The starting design was a 76-residue helical minibinder directed against arsenate reductase.

Target sequence: MSEITIWHNPRCAKSRQTLELLRARGIEPKIVEYLKARPSVEQLRDAAKKLSARPADMMRKKEPAWRERDLNNAESDDDLFEAMFHEPVLIERPIVFRGDTAVIGRPPEAVLAII

Starting design: MNMTFEELLEWFIKSQGDEYADRLTKLFSAEESEKEKAFNSLLEKVAAQFDDYDEKEKELTLGFLILLREEVVIGQ

In silico complex, binder last:
């Protein structure tokens, strides 16, 4: 059975609701508070791969950091991965991982597709 | 809602504080001419998070921001 990991922000209602859904199904995931224990660039690339997404699709474009770092003008995906490493607030949450797949819990019920 | 400015500030710091600490510090310590800019920076950050608050958190945050602007930006 594949271990389940959640990149969690406890200040986000959708992140809390996603965690509650996992626990209601008897799953105690590995909880990563990515704002405190920030993912490496390699972990971010892996997340994008598991999401089957470009890095921009896992990013919070309303965050001031997006504008402040001028990310609409980023020249490559590598620039976006570097931005998430330096500004983890840019990472969309929650992201739930199982094996080679991942899903963003927006809505929280999306997590049910991979458990 | 019955909460005072100090109670809302304490609630906001406790519930949200880590992501806002620098912005709040800048707002409280800013020169008068910079108060509005500092408040708008805080407001932009709140706006980025607002859809992720539950209904109670939205209500308290809005009350806090209204009183914060009155107390610190307008200077009354």
């Amino acid at each position: 059975m594949s271990e389940i990991t959640i990149w969690h922000n406890p200040r986000c209602a959708k992140s809390r609701q996603t965690l509650e859904l996992l626990r209601a199904r008897g799953i105690e995931p590995k909880i990563v508070e990515y704002l405190k224990a920030r993912p490496s660039v390699e972990q971010l690339r892996d997340a994008a791969k598991k999401l089957s997404a470009r890095p921009a699709d896992m990013m919070r474009k309303k965050e001031p950091a997006w504008r402040e770092r001028d990310l609409n003008n980023a020249e490559s995906d590598d620039d976006l991965f570097e931005a998430m490493f330096h500004e983890p607030v840019l990472i969309e949450r929650p992201i739930v991982f199982r094996g080679d797949t991942a899903v963003i819990g927006r809505p929280p019920e999306a997590v049910l597709a991979i458990i | 809602m019955n909460m005072t400015f100090e109670e809302l500030l304490e609630w906001f710091i406790k519930s949200q504080g880590d992501e806002y600490a620098d912005r709040l510090t800048k707002l409280f310590s800013a020169e008068e001419s910079e108060k509005e800019k500092a408040f708008n920076s805080l407001l932009e950050k709140v706006a980025a998070q607002f859809d992720d608050y539950d209904e109670k958190e939205k209500e308290l945050t809005l009350g806090f921001l209204i009183l914060l602007r009155e107390e610190v930006v307008i200077g009354q």

All structures and outcomes here were computed rather than measured, so every effect on binding is a prediction.

The binder sat mainly on its second helix. Its Glu44 and Lys45 formed salt bridges with target Arg67 and Glu63, respectively, and its Asp52 lay among three target arginines. Further along, binder Asp54 and Glu57 both paired with target Arg16, while helix 1 reached target Arg11. Each round introduced mutations into the template, meaning the best design so far.

## Round 1: position 52

The mutation p.Asp52Glu was predicted to be strongly unfavorable. In helix 2, Asp52 had bridged target Arg60, Arg93 and Arg106, rested against Cys12 and shared a backbone hydrogen bond with Ala13. Glutamate kept the charge but gave no reliable binding mode, suggesting that even one extra methylene was too much.

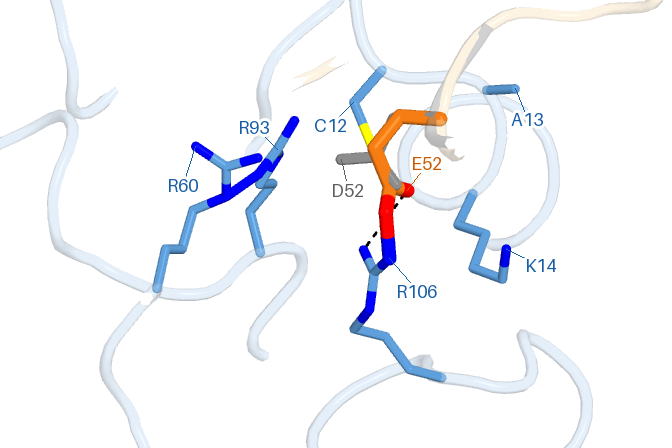
Close-up of p.Asp52Glu (old side chain gray, new orange), with target residues including Arg60, Arg93 and Arg106 in blue. These views use one predicted model apiece and draw its polar contacts as dashes; the text follows the consensus of the predictions, so the two can differ.

## Round 2: position 54

The p.Asp54Trp variant was predicted to associate far less readily than the template. Loop residue Asp54 had paired with target Arg16, and the variant could not be placed with confidence. Either the lost charge or the added bulk could have been responsible.

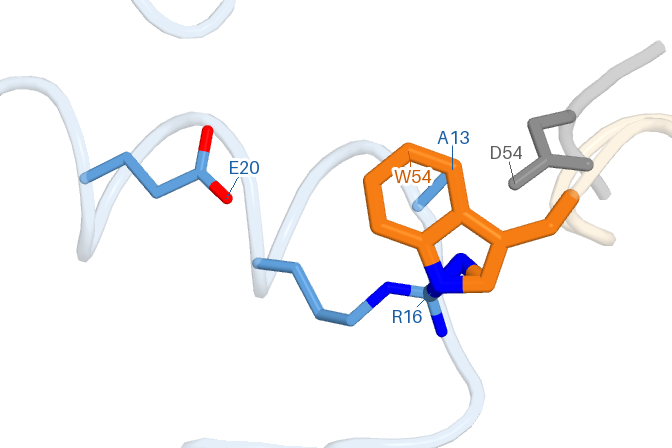
Mutation p.Asp54Trp with target Ala13, Arg16 and Glu20.

## Round 3: positions 15, 16 and 23

Following p.Ser15Lys, p.Gln16Tyr and p.Arg23Glu, predicted affinity fell sharply. In helix 1, Ser15 had made a backbone hydrogen bond to target Arg11, while the other two only grazed the target. No dependable complex emerged. Lysine near Arg11 may have been repelled, but no mutation was tested separately.

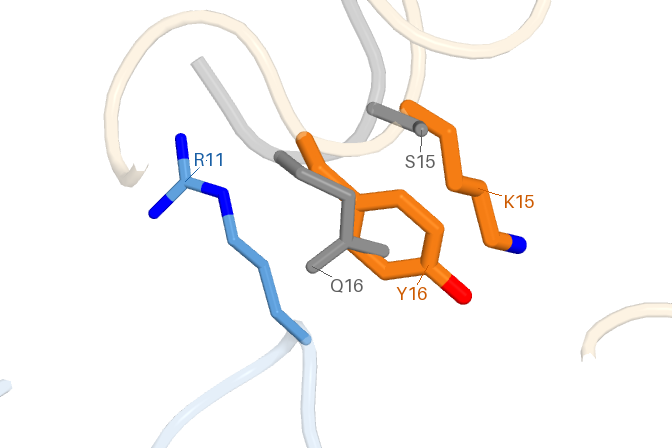
Mutations p.Ser15Lys and p.Gln16Tyr with target Arg11.

## Round 4: position 57

Upon p.Glu57Ala, the complex was predicted to form far less readily. Alanine removed the helix 3 carboxylate that had paired with target Arg16, and the binder's placement became uncertain. Binder Asp54 alone apparently could not secure this end of the interface.

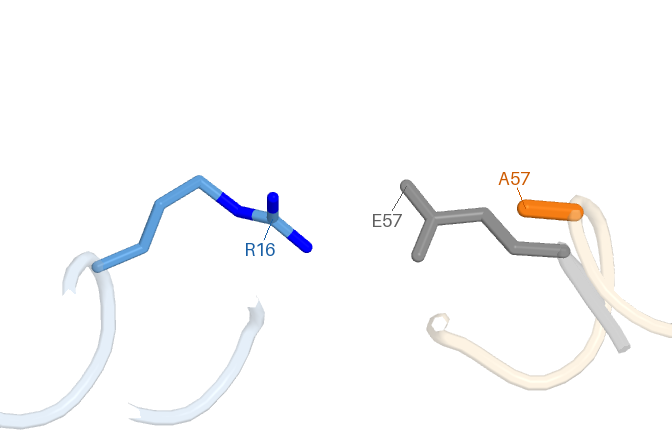
Mutation p.Glu57Ala with target Arg16.

## Round 5: position 52

The computed effect of p.Asp52Trp was highly unfavorable. A large neutral ring replaced the acid that had engaged three target arginines, and no convincing arrangement was found. Tryptophan probably both crowded the site and left its positive charge uncompensated.

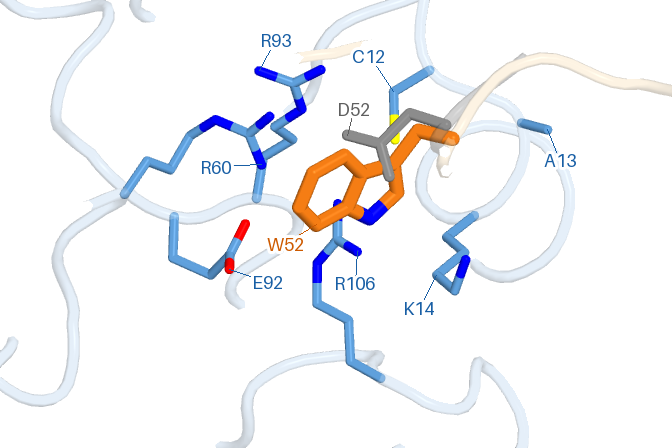
Mutation p.Asp52Trp, overlaid on the template's pose, with target Cys12, Arg60, Arg93 and Arg106.

## Round 6: positions 18, 48 and 49

With p.Asp18Gln, p.Ala48Trp and p.Gln49Asp, the binder was expected to associate much less readily. Asp18 had only brushed target Arg11, but Ala48 had nestled against target Lys62 and Glu63, and Gln49 had hydrogen-bonded to target Glu63 and Arg93. The variant lacked a reliable placement. Crowding by tryptophan was plausible, though this round could not separate the three.

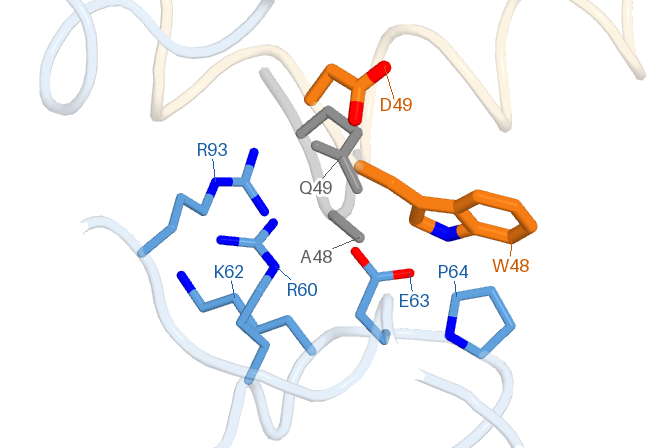
Mutations p.Ala48Trp and p.Gln49Asp with target Arg60, Lys62, Glu63 and Arg93.

## Round 7: position 49

Modelled affinity dropped steeply after p.Gln49Arg. Glutamine's hydrogen bonds to target Glu63 and Arg93 gave way to an unresolved binding mode. A long, positive side chain was probably unwelcome beside target Arg60 and Arg93.

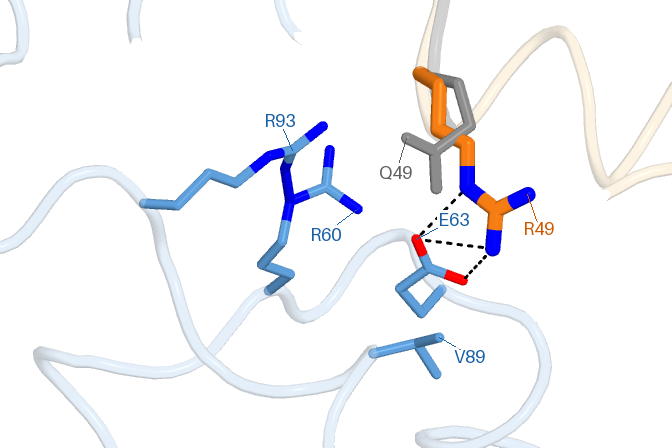
Mutation p.Gln49Arg with target Arg60, Glu63, Val89 and Arg93.

## Round 8: position 49

Upon p.Gln49Asp alone, the complex was predicted to form more readily, and this variant became the template. Aspartate exchanged glutamine's hydrogen bonds for salt bridges to target Arg60 and Arg93, apparently outweighing the nearby negative charge of target Glu63. Binder Arg23 also settled against target Pro64. The loss in round 6 therefore seemed to involve one or both accompanying mutations.

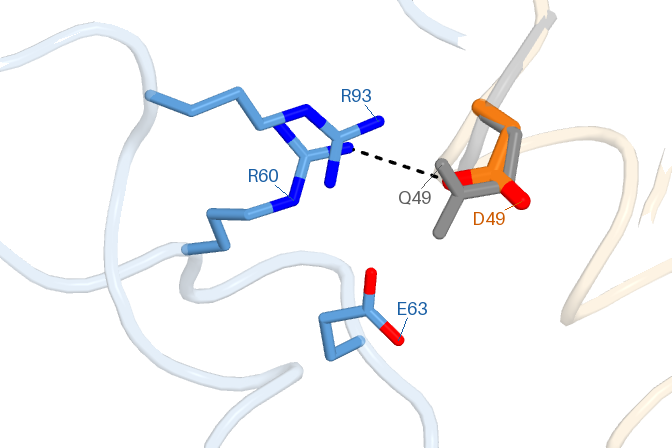
Mutation p.Gln49Asp with target Arg60, Glu63 and Arg93.

## Round 9: position 19

The mutation p.Glu19Tyr was unfavorable for predicted binding. In helix 1, Glu19 had only skimmed target Val89, whereas tyrosine leaned on target Arg11 and Leu35. That packing may not have repaid the removal of an acid near an arginine, and binder Arg23 also lost its contact with target Pro64.

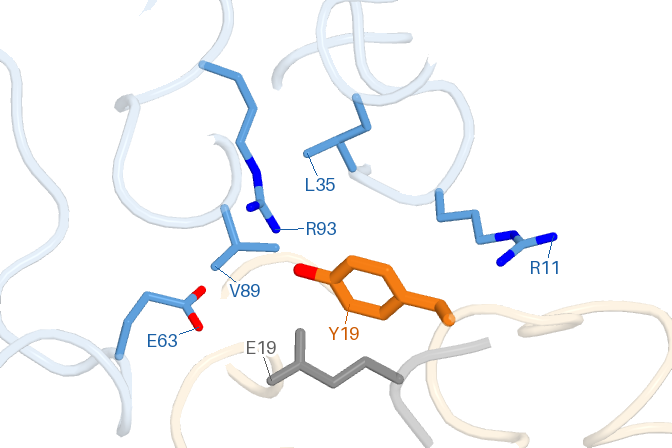
Mutation p.Glu19Tyr with target Arg11, Leu35 and Val89.

## Round 10: position 18

The p.Asp18Glu variant was predicted to associate about as readily as the template and was not kept. Asp18 had no persistent target contact, and the longer glutamate just reached target Arg11, apparently too lightly to matter.

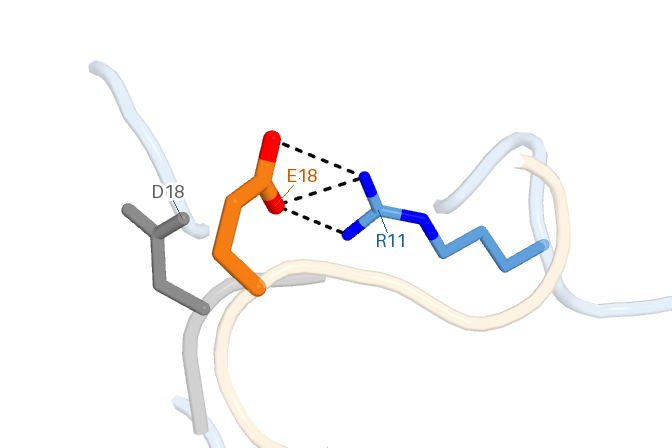
Mutation p.Asp18Glu with target Arg11.

## Round 11: position 49

Computed affinity decreased following p.Asp49Ala. The salt bridges to target Arg60 and Arg93 dwindled to glancing contacts, and binder Arg23 came off target Pro64. This suggested that aspartate had helped through its charge, beyond simply being smaller than glutamine.

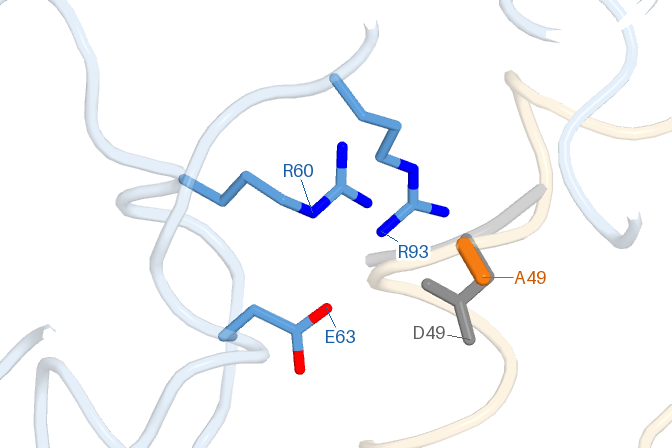
Mutation p.Asp49Ala with target Arg60, Glu63 and Arg93.

## Round 12: position 52

Upon p.Asp52Tyr, the complex was expected to form much less readily. No trustworthy binding mode remained. Tyrosine's hydroxyl can form hydrogen bonds, but its bulky, neutral side chain presumably could not replace a compact anion among target Arg60, Arg93 and Arg106.

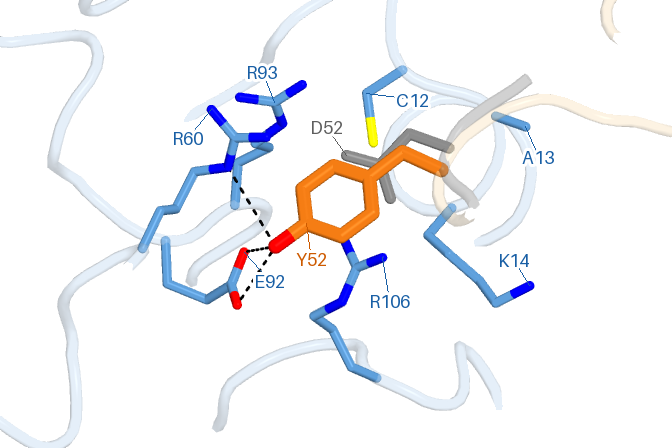
Mutation p.Asp52Tyr with target Cys12, Arg60, Arg93 and Arg106.

## Round 13: position 57

The modelled effect of p.Glu57Phe was strongly unfavorable. The salt bridge to target Arg16 disappeared, and phenylalanine found no lasting partner. Binder Arg23 also left target Pro64, and binder Asp51 lost a backbone hydrogen bond to target Lys14. Together with the alanine result, this pointed to a need for charge that bulk could not meet.

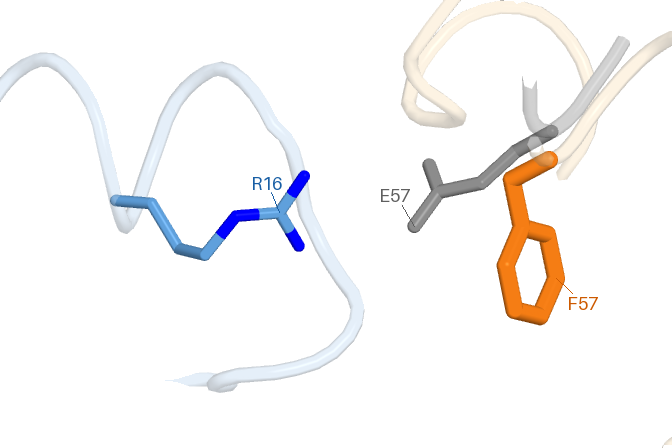
Mutation p.Glu57Phe with target Arg16.

## Round 14: positions 18, 23 and 40

The variant carrying p.Asp18Glu, p.Arg23Tyr and p.Asn40Asp was predicted to associate more readily and became the template. Glu18 gained a faint contact with target Lys36, Tyr23 touched target Pro64 more lightly than arginine had, and position 40 in helix 2 still had no regular partner. These contacts did not explain the gain, and no single mutation could be credited.

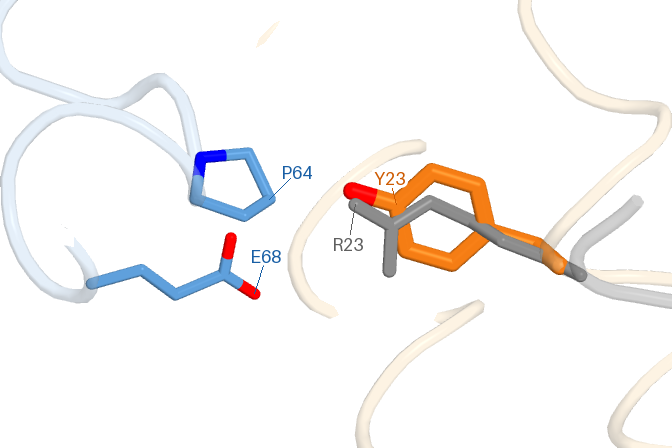
Mutation p.Arg23Tyr with target Pro64 and Glu68.

## Round 15: positions 48, 49 and 52

After p.Ala48Asp, p.Asp49Trp and p.Asp52Phe, predicted affinity fell far below the template's. Aromatic rings replaced both acids that had bridged target Arg60 and Arg93, while a new acid arrived where alanine had adjoined target Glu63. Any of these could have contributed to the lack of a well-defined complex.

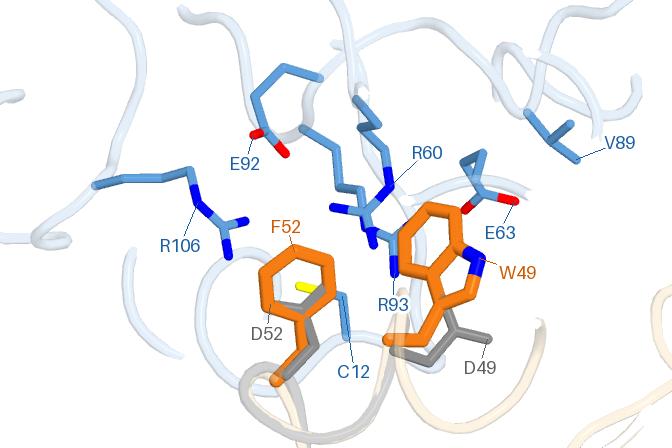
Mutations p.Asp52Phe and p.Asp49Trp, overlaid on the template's pose, with target Arg60, Arg93 and Arg106.

## Round 16: position 19

Upon p.Glu19Asp, the complex was predicted to form about as readily, so the template stood. In this template, Glu19 hydrogen-bonded to target Asn9 and lay against Leu35. Aspartate kept the hydrogen bond but swapped Leu35 for packing and a salt bridge with target Arg11, seemingly an even trade.

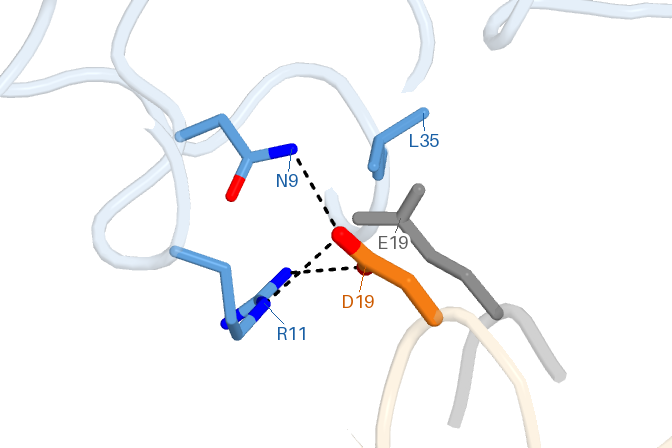
Mutation p.Glu19Asp with target Asn9, Arg11 and Leu35.

## Round 17: positions 15, 48 and 49

Together, p.Ser15Thr, p.Ala48Gly and p.Asp49Leu were predicted to be very unfavorable. The variant's placement was uncertain. Ser15 had only grazed target Arg11, but leucine could not keep Asp49's salt bridges, and glycine removed Ala48's packing methyl and may have loosened helix 2. Their separate effects remained unknown.

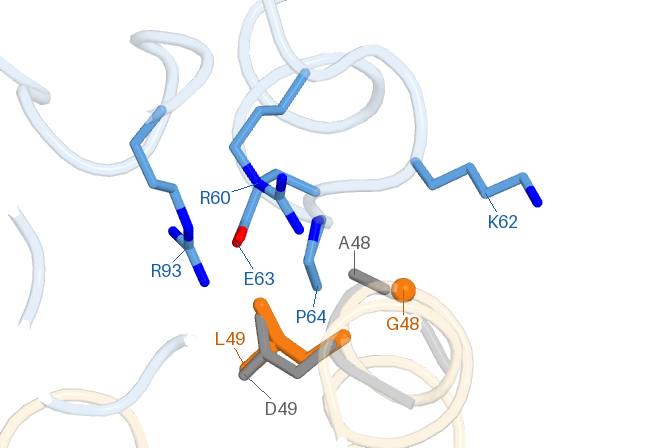
Mutations p.Ala48Gly and p.Asp49Leu with target Arg60, Lys62, Glu63 and Arg93.

## Round 18: position 53

Predicted affinity increased following p.Tyr53Phe, which was carried into the template. This loop residue had lightly touched target Ala13, and without its hydroxyl it also brushed target Arg11. Shedding a polar group may have eased desolvation, but such faint contacts did not establish a cause.

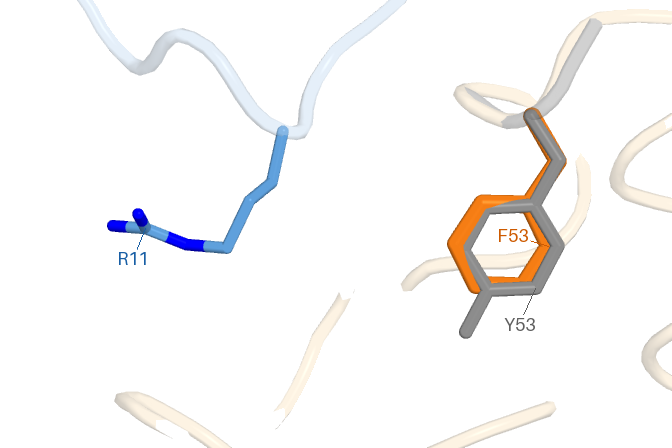
Mutation p.Tyr53Phe with target Arg11.

## Round 19: position 32

The mutation p.Glu32Pro had no appreciable effect on predicted binding and was not retained. Neither residue made sustained contact with the target. Proline often disrupts helices, but was perhaps tolerated because it lay early in helix 2.

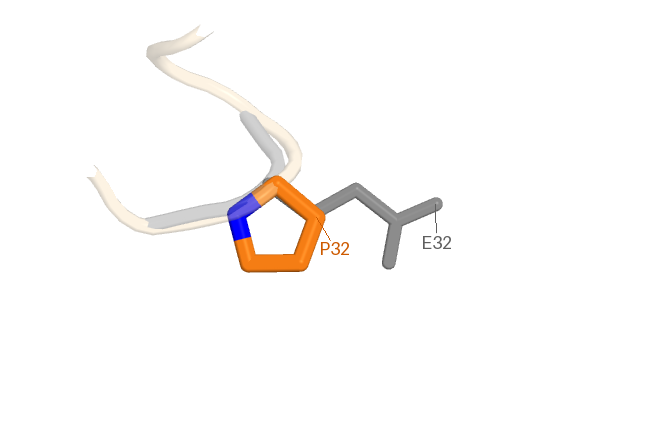
Mutation p.Glu32Pro, with no target residue close enough to draw.

## The final design and the target's preferences

The best design came from round 18 and combined p.Asp18Glu, p.Arg23Tyr, p.Asn40Asp, p.Gln49Asp and p.Tyr53Phe. It was predicted to bind far better than the starting design, with a confidently modelled interface.

Final design: MNMTFEELLEWFIKSQGEEYADYLTKLFSAEESEKEKAFDSLLEKVAADFDDFDEKEKELTLGFLILLREEVVIGQ

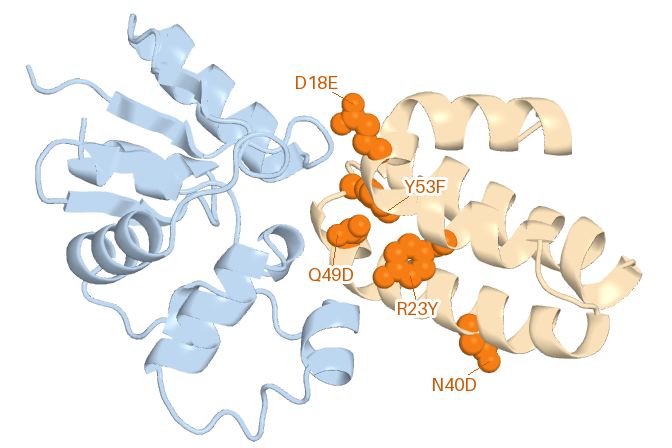
The final complex, with the target pale blue, the binder pale orange and side chains that differ from the start as orange spheres.

The predictions favored an acidic binder face matched to the target's arginines. At its center, binder Asp52 engaged target Arg60, Arg93 and Arg106, and even glutamate could not substitute. Position 49 did best as aspartate, sharing Arg60 and Arg93. Binder Asp54 and Glu57 both appeared necessary opposite target Arg16.

Around this core, binder Glu44 and Lys45 supplied complementary charges, though neither was varied. Ala48 seemed suited to its close packing, but was changed only in combinations. In the final helix 1, Glu18 and Glu19 both paired with target Arg11, and either acid had served at each position in earlier templates. Phenylalanine was preferred to tyrosine at position 53. The predictions argued against positive charge at position 49, extra length at 52, and trading interface acids for alanine or aromatic rings.